# Side-chain preferences of a minibinder against a Mesorhizobium DUF2285 protein

The target is a DUF2285 domain-containing protein from Mesorhizobium, represented by the sequence: MDAPPPDEEMWIDSEAPDLAEVTPYDEAHFPTYAVLLFAEAKGVDWRKVARALLNIDPERQPERARRAWASHLARARWLATSGYGELRSDLLQ

The starting design is a minibinder of 64 residues: MSDEELVRALLRAFQTEGAGIIARARRGLREAERTAPDPKKKKREVMAESLQETVRFLARKFNQ

The two are predicted to dock like this:
């Protein structure tokens, strides 16, 4: 019953794409991925990221929130593969 | 600042002050689709470069 309301191209799915190529979803969610990478480097609690960034309440839907956070973070890392290690180092300075 | 406030502030700053980064990324993706010899590879490069630029922008704003 709790389908997310449709939003044009900013709808956050419960699971990010798992394809070996850049998808239109990835192009539309570029800001989401960048914030995920930054928050992870700063050690922000995944529950707070899911609530604030992905708009999923981790207390009401803990499994959905965890899956959304983990899959979108993994997708962001994949997209940034060659540069992620450098970015994490810069953020931890 | 709470962690939730930080996450929201990061997104707002990127969508406002980082809008140029978003626009350049989107243009690069369109150009890759139109003209690159290997569009999948080029889009991957554009995304990686744009994510690097964004994280550095956010770090400058919020790691001071």
């Amino acid at each position: 019953m709790d389908a997310p309301p449709p939003d044009e191209e900013m709808w956050i799915d419960s699971e990010a794409p798992d394809l070996a190529e850049v998808t239109p979803y990835d192009e539309a969610h570029f800001p989401t991925y960048a914030v995920l990478l930054f928050a992870e480097a700063k050690g922000v609690d995944w529950r707070k990221v899911a609530r604030a960034l992905l708009n999923i309440d981790p207390e009401r839907q803990p499994e959905r929130a965890r899956r959304a956070w983990a899959s979108h973070l993994a997708r962001a890392r994949w997209l940034a593969t060659s540069g992620y290690g450098e970015l994490r180092s810069d953020l931890l300075q | 600042m709470s962690d939730e406030e930080l996450v929201r502030a990061l997104l707002r700053a990127f969508q406002t002050e980082g809008a140029g980064i978003i626009a350049r990324a989107r243009r690069g993706l369109r150009e890759a689709e139109r003209t690159a010899p290997d569009p999948k590879k080029k889009k991957r490069e554009v995304m990686a470069e744009s994510l690097q630029e964004t994280v550095r922008f956010l770090a400058r704003k919020f790691n001071q």

The site is largely helical. Its centre is a nonpolar strip formed by target Phe30, Pro31, Ala34, Val35 and Phe38. At one end lie the target's acidic Glu21 and Glu27, with Val22, Trp78, Leu79 and Ala80 nearby, and at the other its basic Lys42, Lys48 and Arg51. The binder lays two helices across this surface.

All structures and binding changes described here come from computational modelling, and none has been measured. Each round applies one or more mutations to the working design, the best variant up to that point.

## Round 1: L6I, L10P and Q52M

In the binder's first helix, Leu6 grazes target Val44 and Leu10 rests on target Val35 and Phe38. In the second, Gln52 meets target Leu87. When the variant carrying L6I, L10P and Q52M is set against the starting design, its predicted binding is about the same, and the mutations are set aside.

Ile6 reaches target Phe38, Lys42 and Val44, while Pro10 keeps only Phe38 and Met52 finds no stable partner. Binder Glu4 and Leu11 also lose contacts. Proline tends to distort helices, so its cost may offset a gain at position 6.

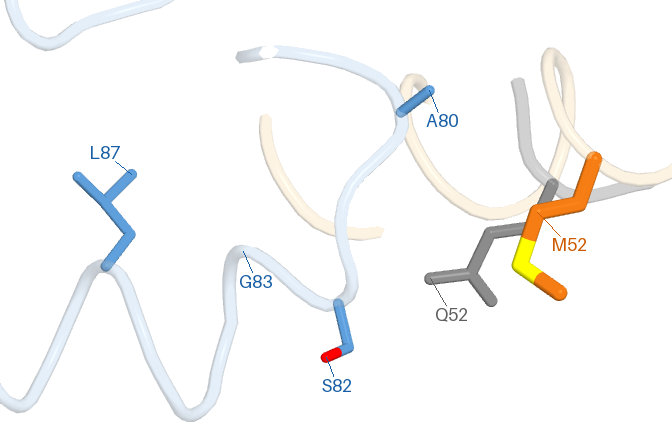
Q52M is shown with the old side chain in gray, the new one in orange, and target Ala80, Ser82, Gly83 and Leu87 in blue. Here and below, any dashes link polar atoms that lie close in one sampled model; some don't hold up in repeat predictions, and the text doesn't count them.

## Round 2: V7Y

Binder Val7 sits against target Val49, Ala52 and Leu53. With V7Y in place, the target is predicted to be engaged about as well as by the working design, which retains valine.

The tyrosine lies instead against target Phe38, Ala39 and Val44, and other binder contacts shift around target Ala34 and Val35. The larger ring appears to trade one nonpolar patch for another of similar value.

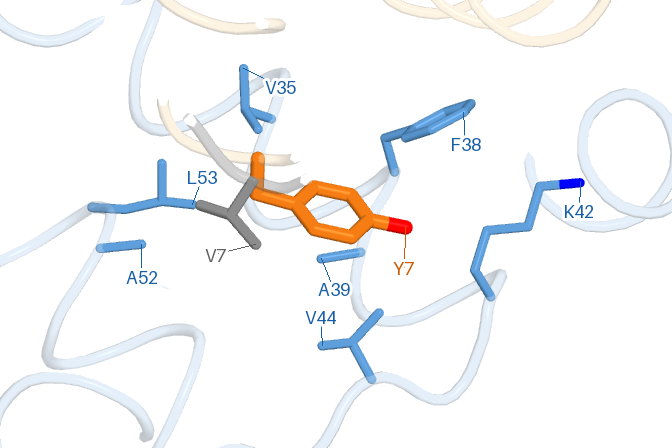
V7Y is shown among target Phe38, Ala39, Val44, Ala52 and Leu53.

## Round 3: F14M

F14M replaces a first-helix ring that covers target Phe30, Pro31 and Ala34. Predicted binding moves upward, and the variant becomes the working design.

Met14 itself touches only target Pro31. Elsewhere, binder Ile22 gains contact with that proline and binder Asp3 forms a hydrogen bond to the backbone of target Asp45, although some other first-helix contacts are lost. A flexible side chain may let the helix settle more comfortably than a rigid ring does.

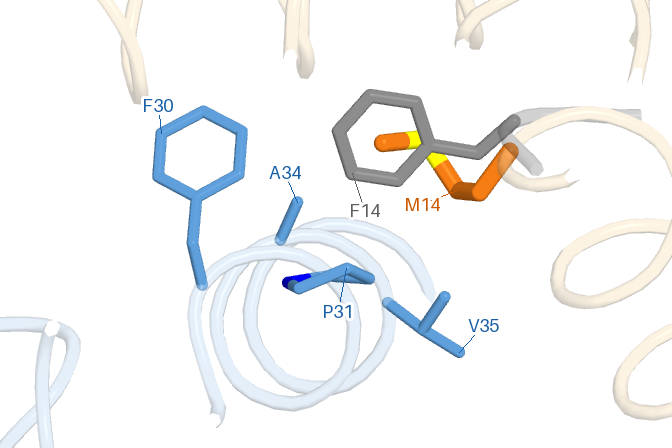
F14M is shown beside target Phe30, Pro31, Ala34 and Val35.

## Round 4: K40Q, R44M and S50R

On the second helix, binder Lys40 forms a salt bridge with target Glu21, and Ser50 touches target Phe30. Binder Arg44 lies against target Val22 and Trp78 and donates a hydrogen bond to the backbone of Ser82. Together, K40Q, R44M and S50R are expected to leave affinity essentially intact, and they are not carried forward.

Gln40 stays beside target Glu21 and bonds to the Val22 backbone, Met44 contacts target Val22, Trp78 and Ser82, and Arg50 remains on target Phe30. The new hydrogen bond and packing may compensate for the lost polar interactions.

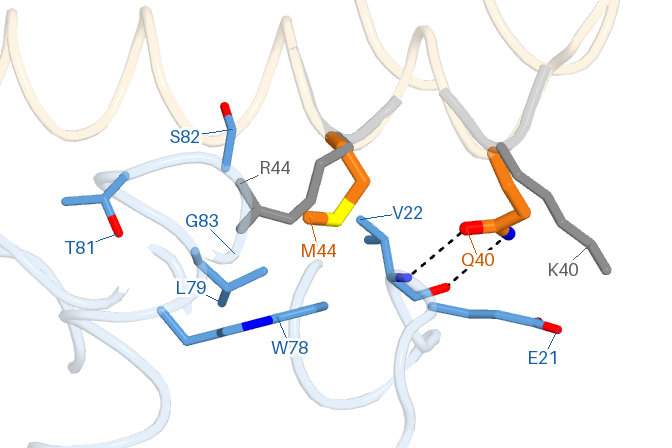
R44M and K40Q are shown with target Glu21, Val22, Trp78 and Ser82.

## Round 5: K40R

K40R exchanges the binder lysine paired with target Glu21 for another basic residue. Compared with the working design, the variant is indistinguishable in modelled binding, so lysine stays.

Arg40 makes the same salt bridge, which suggests that its broader charged group adds little here.

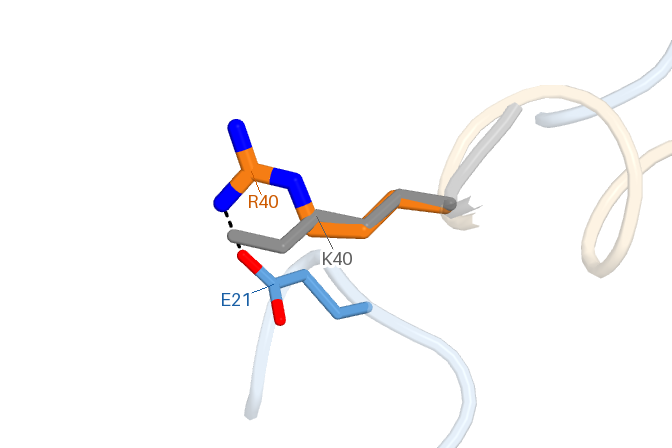
K40R is shown next to target Glu21.

## Round 6: A25M

Binder Ala25, in the first helix, presents its methyl group to target Phe30. With A25M in place, the target is predicted to be bound better than by the working design, and the mutation is kept.

Met25 spans target Glu27 and Phe30. Binder Met14 now also reaches Phe30 and binder Arg26 meets Glu27, although binder Lys43 loses its salt bridge to that glutamate. The longer side chain probably fills space beside the target's aromatic ring that alanine leaves open.

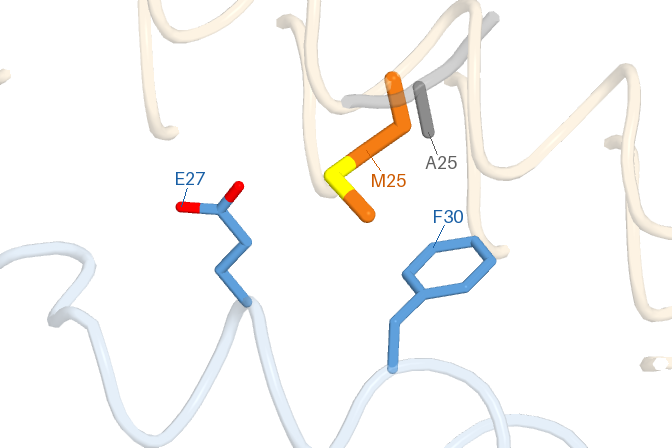
A25M is shown with target Glu27 and Phe30.

## Round 7: L10A, I21K and A48K

Binder Leu10 contacts target Val35 and Phe38, Ile21 contacts target Phe30, and Ala48 contacts target Ala80. L10A, I21K and A48K together shift predicted binding upward, and all three enter the working design.

Ala10 keeps leucine's partners, Lys21 has no lasting target contact, and binder Lys48 stays on target Ala80. Binder Leu6 gains target Phe38 and Lys42, while Asp3 forms a salt bridge with the target's own Lys48. A smaller residue at position 10 may let the first helix approach more closely, but the gain cannot be assigned to any one mutation.

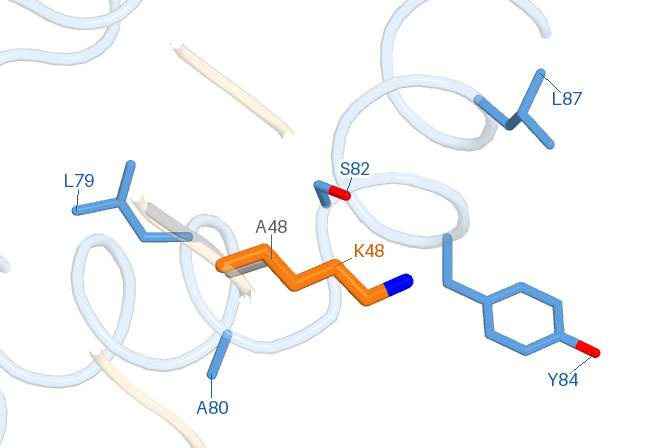
A48K is shown near target Leu79, Ala80, Ser82, Tyr84 and Leu87.

## Round 8: E4D

Binder Glu4 lies against target Lys48 and forms a salt bridge with target Arg51. E4D is expected to leave affinity about where it is, and glutamate is retained.

The shorter Asp4 still touches target Lys48 but no longer pairs with Arg51. That bridge seems to contribute little, as is common for ion pairs exposed to water.

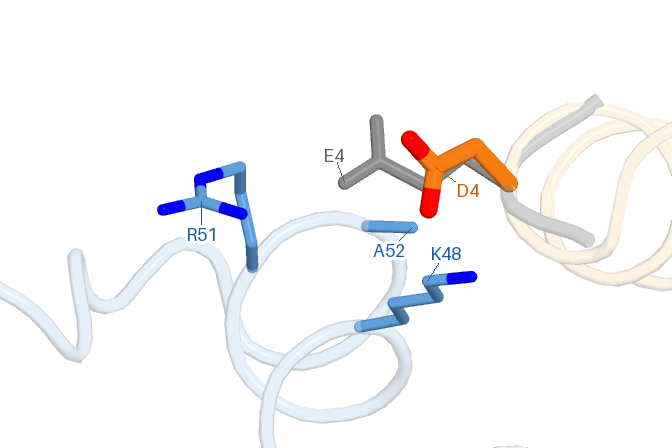
E4D is shown with target Lys48, Arg51 and Ala52.

## Round 9: R26K, K43M and V55L

Binder Arg26 forms a salt bridge with target Glu27, Lys43 touches target Val22, and Val55 sits on target Ala34 and Leu37. The variant with R26K, K43M and V55L roughly matches the working design in computed binding and is not adopted.

Lys26 contacts Glu27 without the bridge, and Met43 stays on Val22. Leu55 extends to target Phe38, Leu87 and Leu91, but binder Leu51 loses target Leu37 and binder Leu58 loses target Val35. The added bulk may simply redistribute the packing.

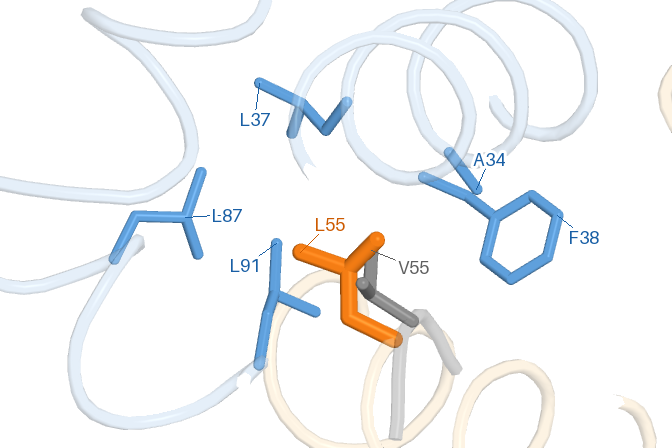
V55L is shown among target Ala34, Leu37, Phe38, Leu87 and Leu91.

## Round 10: R8Y

Binder Arg8 leans on target Ala52. With R8Y in place, modelled engagement of the target is much as before, and arginine remains.

Tyr8 has the same partner and finds no others, so the position appears to offer an aromatic ring nothing extra.

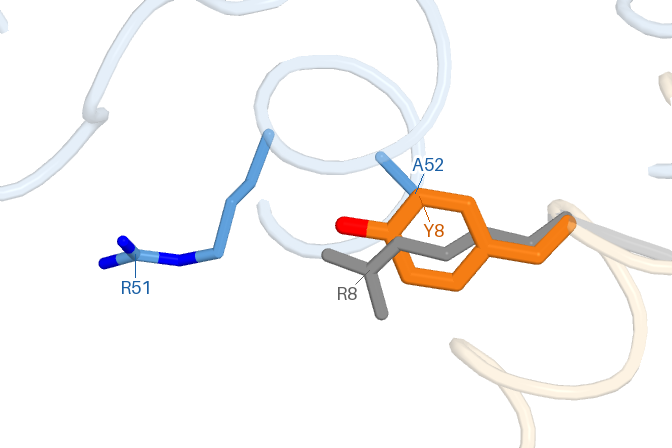
R8Y is shown beside target Arg51 and Ala52.

## Round 11: F62L

F62L alters a residue near the end of the second helix that rests against target Phe38. Predicted binding moves in neither direction, and the working design is unchanged.

Leu62 preserves the contact. Nonpolar surface seems sufficient here, without any need for two aromatic rings to meet.

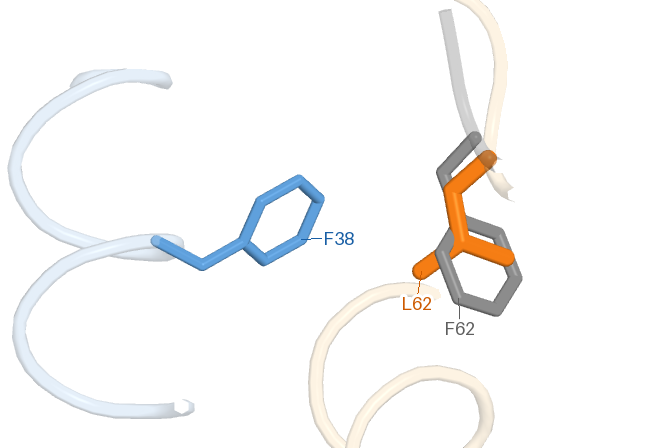
F62L is shown against target Phe38.

## Round 12: R26L, R44M and N63I

Binder Arg26 pairs with target Glu27, Arg44 lies on target Trp78, and Asn63 makes a hydrogen bond to target Lys42. The nonpolar replacements R26L, R44M and N63I are expected to have little net effect on affinity, and none is kept.

Met44 spreads over target Glu21, Val22, Trp78 and Leu79, and Ile63 meets target Phe38 and Lys42. Target Glu27, however, is only brushed by Leu26, loses binder Met25 and has the like charge of binder Glu33 nearby. Added packing may be balanced by poorer surroundings for this glutamate.

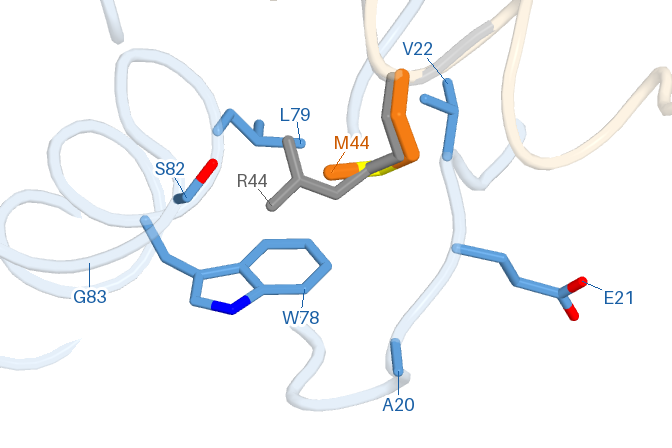
R44M is shown with target Glu21, Val22, Trp78 and Leu79.

## Round 13: M14Y

Binder Met14 lies against target Phe30 and Pro31. Set against the working design, the M14Y variant is far inferior in predicted binding and is discarded.

Tyr14 retains both partners, but binder Ile22 loses target Pro31, and binder Met25 and Arg26 lose their packing against target Glu27. A rigid ring may prop this part of the helix away from the target, consistent with the earlier preference for methionine over phenylalanine. Placing a hydroxyl in nonpolar surroundings could add to the cost.

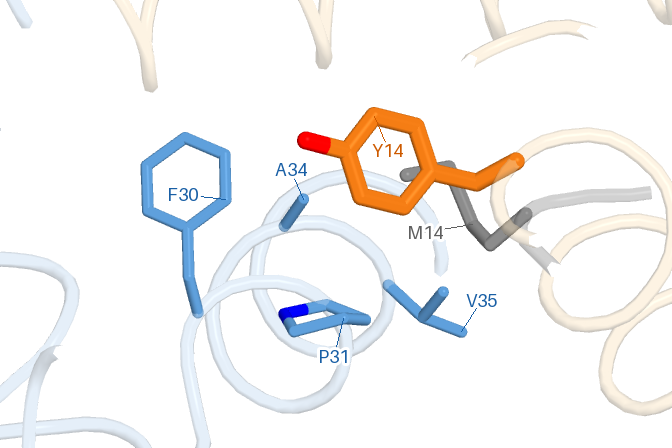
M14Y is shown beside target Phe30, Pro31, Ala34 and Val35.

## Round 14: L58A

Binder Leu58, in the second helix, covers target Ala34, Val35 and Phe38. With L58A in place, the target is predicted to be held about equally well, and leucine stays in the working design.

Ala58 reaches only Phe38. Binder Met14 moves from target Phe30 and Pro31 to the vacated Ala34 and Val35, while binder Leu11 picks up Pro31. This rearrangement may make up for the missing bulk.

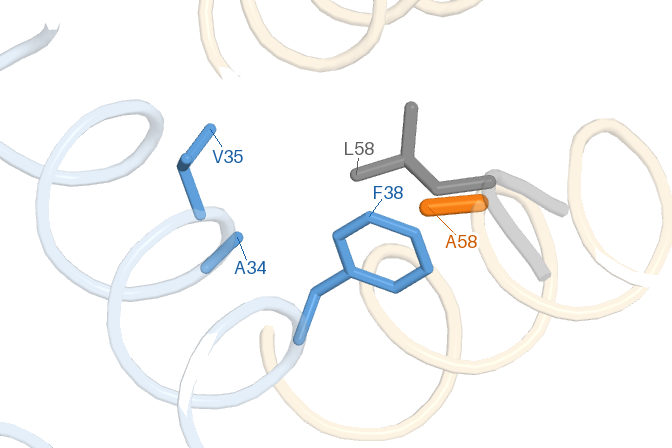
L58A is shown with target Ala34, Val35 and Phe38.

## Round 15: L11A

L11A shortens a first-helix side chain that contacts target Leu53. Computed binding shows no clear shift, and the mutation is not carried forward.

Ala11 only skims target Val35 and Leu53, which suggests that leucine's contact is a minor part of the interface.

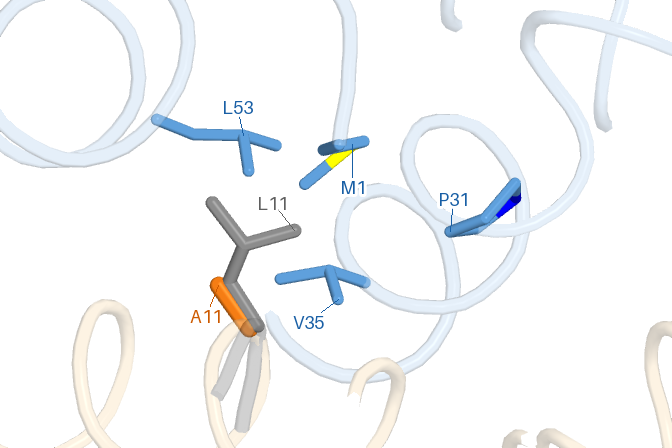
L11A is shown near target Pro31, Val35 and Leu53.

## Round 16: L29E, L58Q and F62I

Binder Leu29 touches target Glu27, Leu58 covers target Ala34, Val35 and Phe38, and Phe62 also meets target Phe38. In combination, L29E, L58Q and F62I are expected to lower affinity sharply, so the working design stands.

Glu29 brings a negative charge close to Glu27, Gln58 has no persistent contact, and Ile62 stays on Phe38. Binder Met14 and Met25 both leave target Phe30. Charge repulsion and a polar amide facing the nonpolar strip are both plausible causes, though neither is isolated. Since alanine is tolerated at position 58, the loss of leucine's contacts alone is an unlikely explanation.

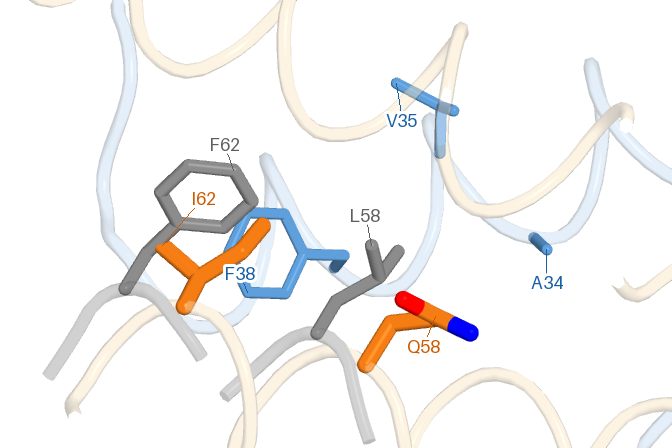
L58Q and F62I are shown with target Ala34, Val35 and Phe38.

## Round 17: K40A, K43M and Q52K

Binder Lys40 pairs with target Glu21, Lys43 touches target Val22, and Gln52 makes a hydrogen bond to the backbone of target Ala80. The variant with K40A, K43M and Q52K cannot be told apart from the working design in predicted binding and is set aside.

Ala40 and Met43 keep their neighbours, but the salt bridge is gone, and Lys52 merely grazes Ala80 without the hydrogen bond. Both polar interactions appear dispensable.

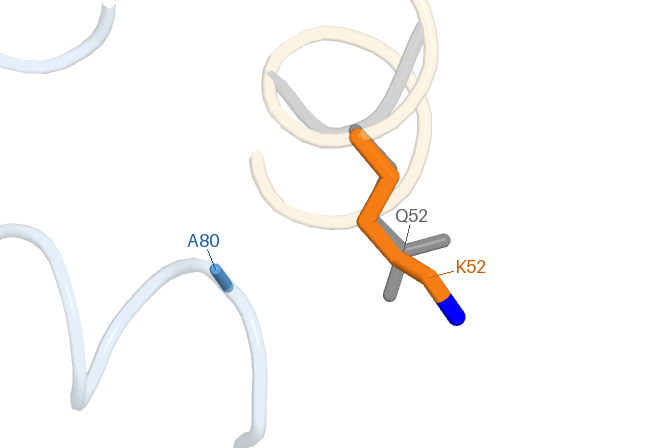
Q52K is shown next to target Ala80.

## Round 18: R26A

Binder Arg26 lies along target Glu27 and forms a salt bridge with it. With R26A in place, the target is predicted to be engaged about as well as before, and arginine is retained.

Ala26 scarcely reaches the glutamate. Together with the lysine and leucine variants at this position, this suggests that the bridge adds little.

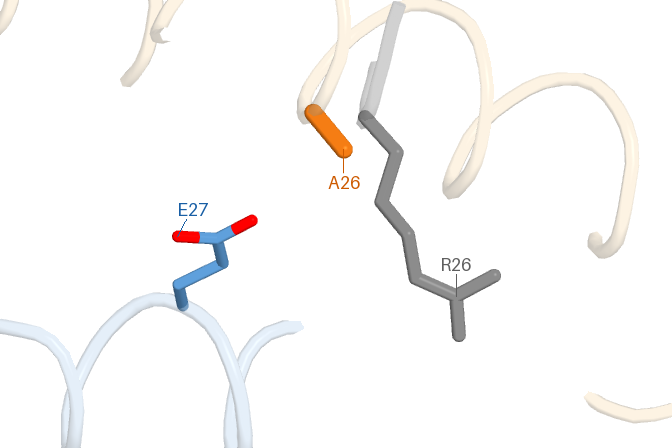
R26A is shown beside target Glu27.

## The design with L10A, F14M, I21K, A25M and A48K

The best design overall is the one from round 7, with the sequence: MSDEELVRAALRAMQTEGAGKIARMRRGLREAERTAPDPKKKKREVMKESLQETVRFLARKFNQ

Its predicted binding is far better than that of the starting design, and its interface is modelled with confidence.

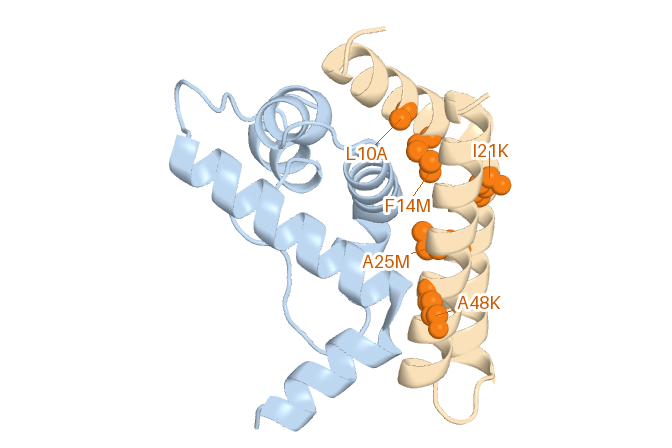
The whole final complex is shown with the target in pale blue, the binder in pale orange, and the side chains that differ from the start as orange spheres.

## What the target wants from a binder

The predictions favor close, adaptable nonpolar packing along the target strip from Phe30 to Phe38. The clearest preferences are for methionine at binder positions 14 and 25, around target Phe30 and Pro31, since each improves predicted binding as a single mutation. Binder Ala10, Lys21 and Lys48 are favored as a set. Binder Ile22, Met47, Leu51 and Thr54 also cover the centre of the site, but they are never varied, so their importance is inferred from contacts alone.

Near target Phe38, the predictions allow a range of nonpolar sizes: valine or leucine at binder position 55, leucine or alanine at 58, and phenylalanine or leucine at 62. The salt bridges from binder positions 4, 26 and 40 can each be lost with little predicted cost, and tyrosine at 7 or 8 brings no clear benefit.

The predictions argue against an aromatic ring at binder position 14. They also disfavor the variant that places an acid at position 29, beside target Glu27, and a polar residue at 58. Both features are best avoided, although their separate costs remain unresolved.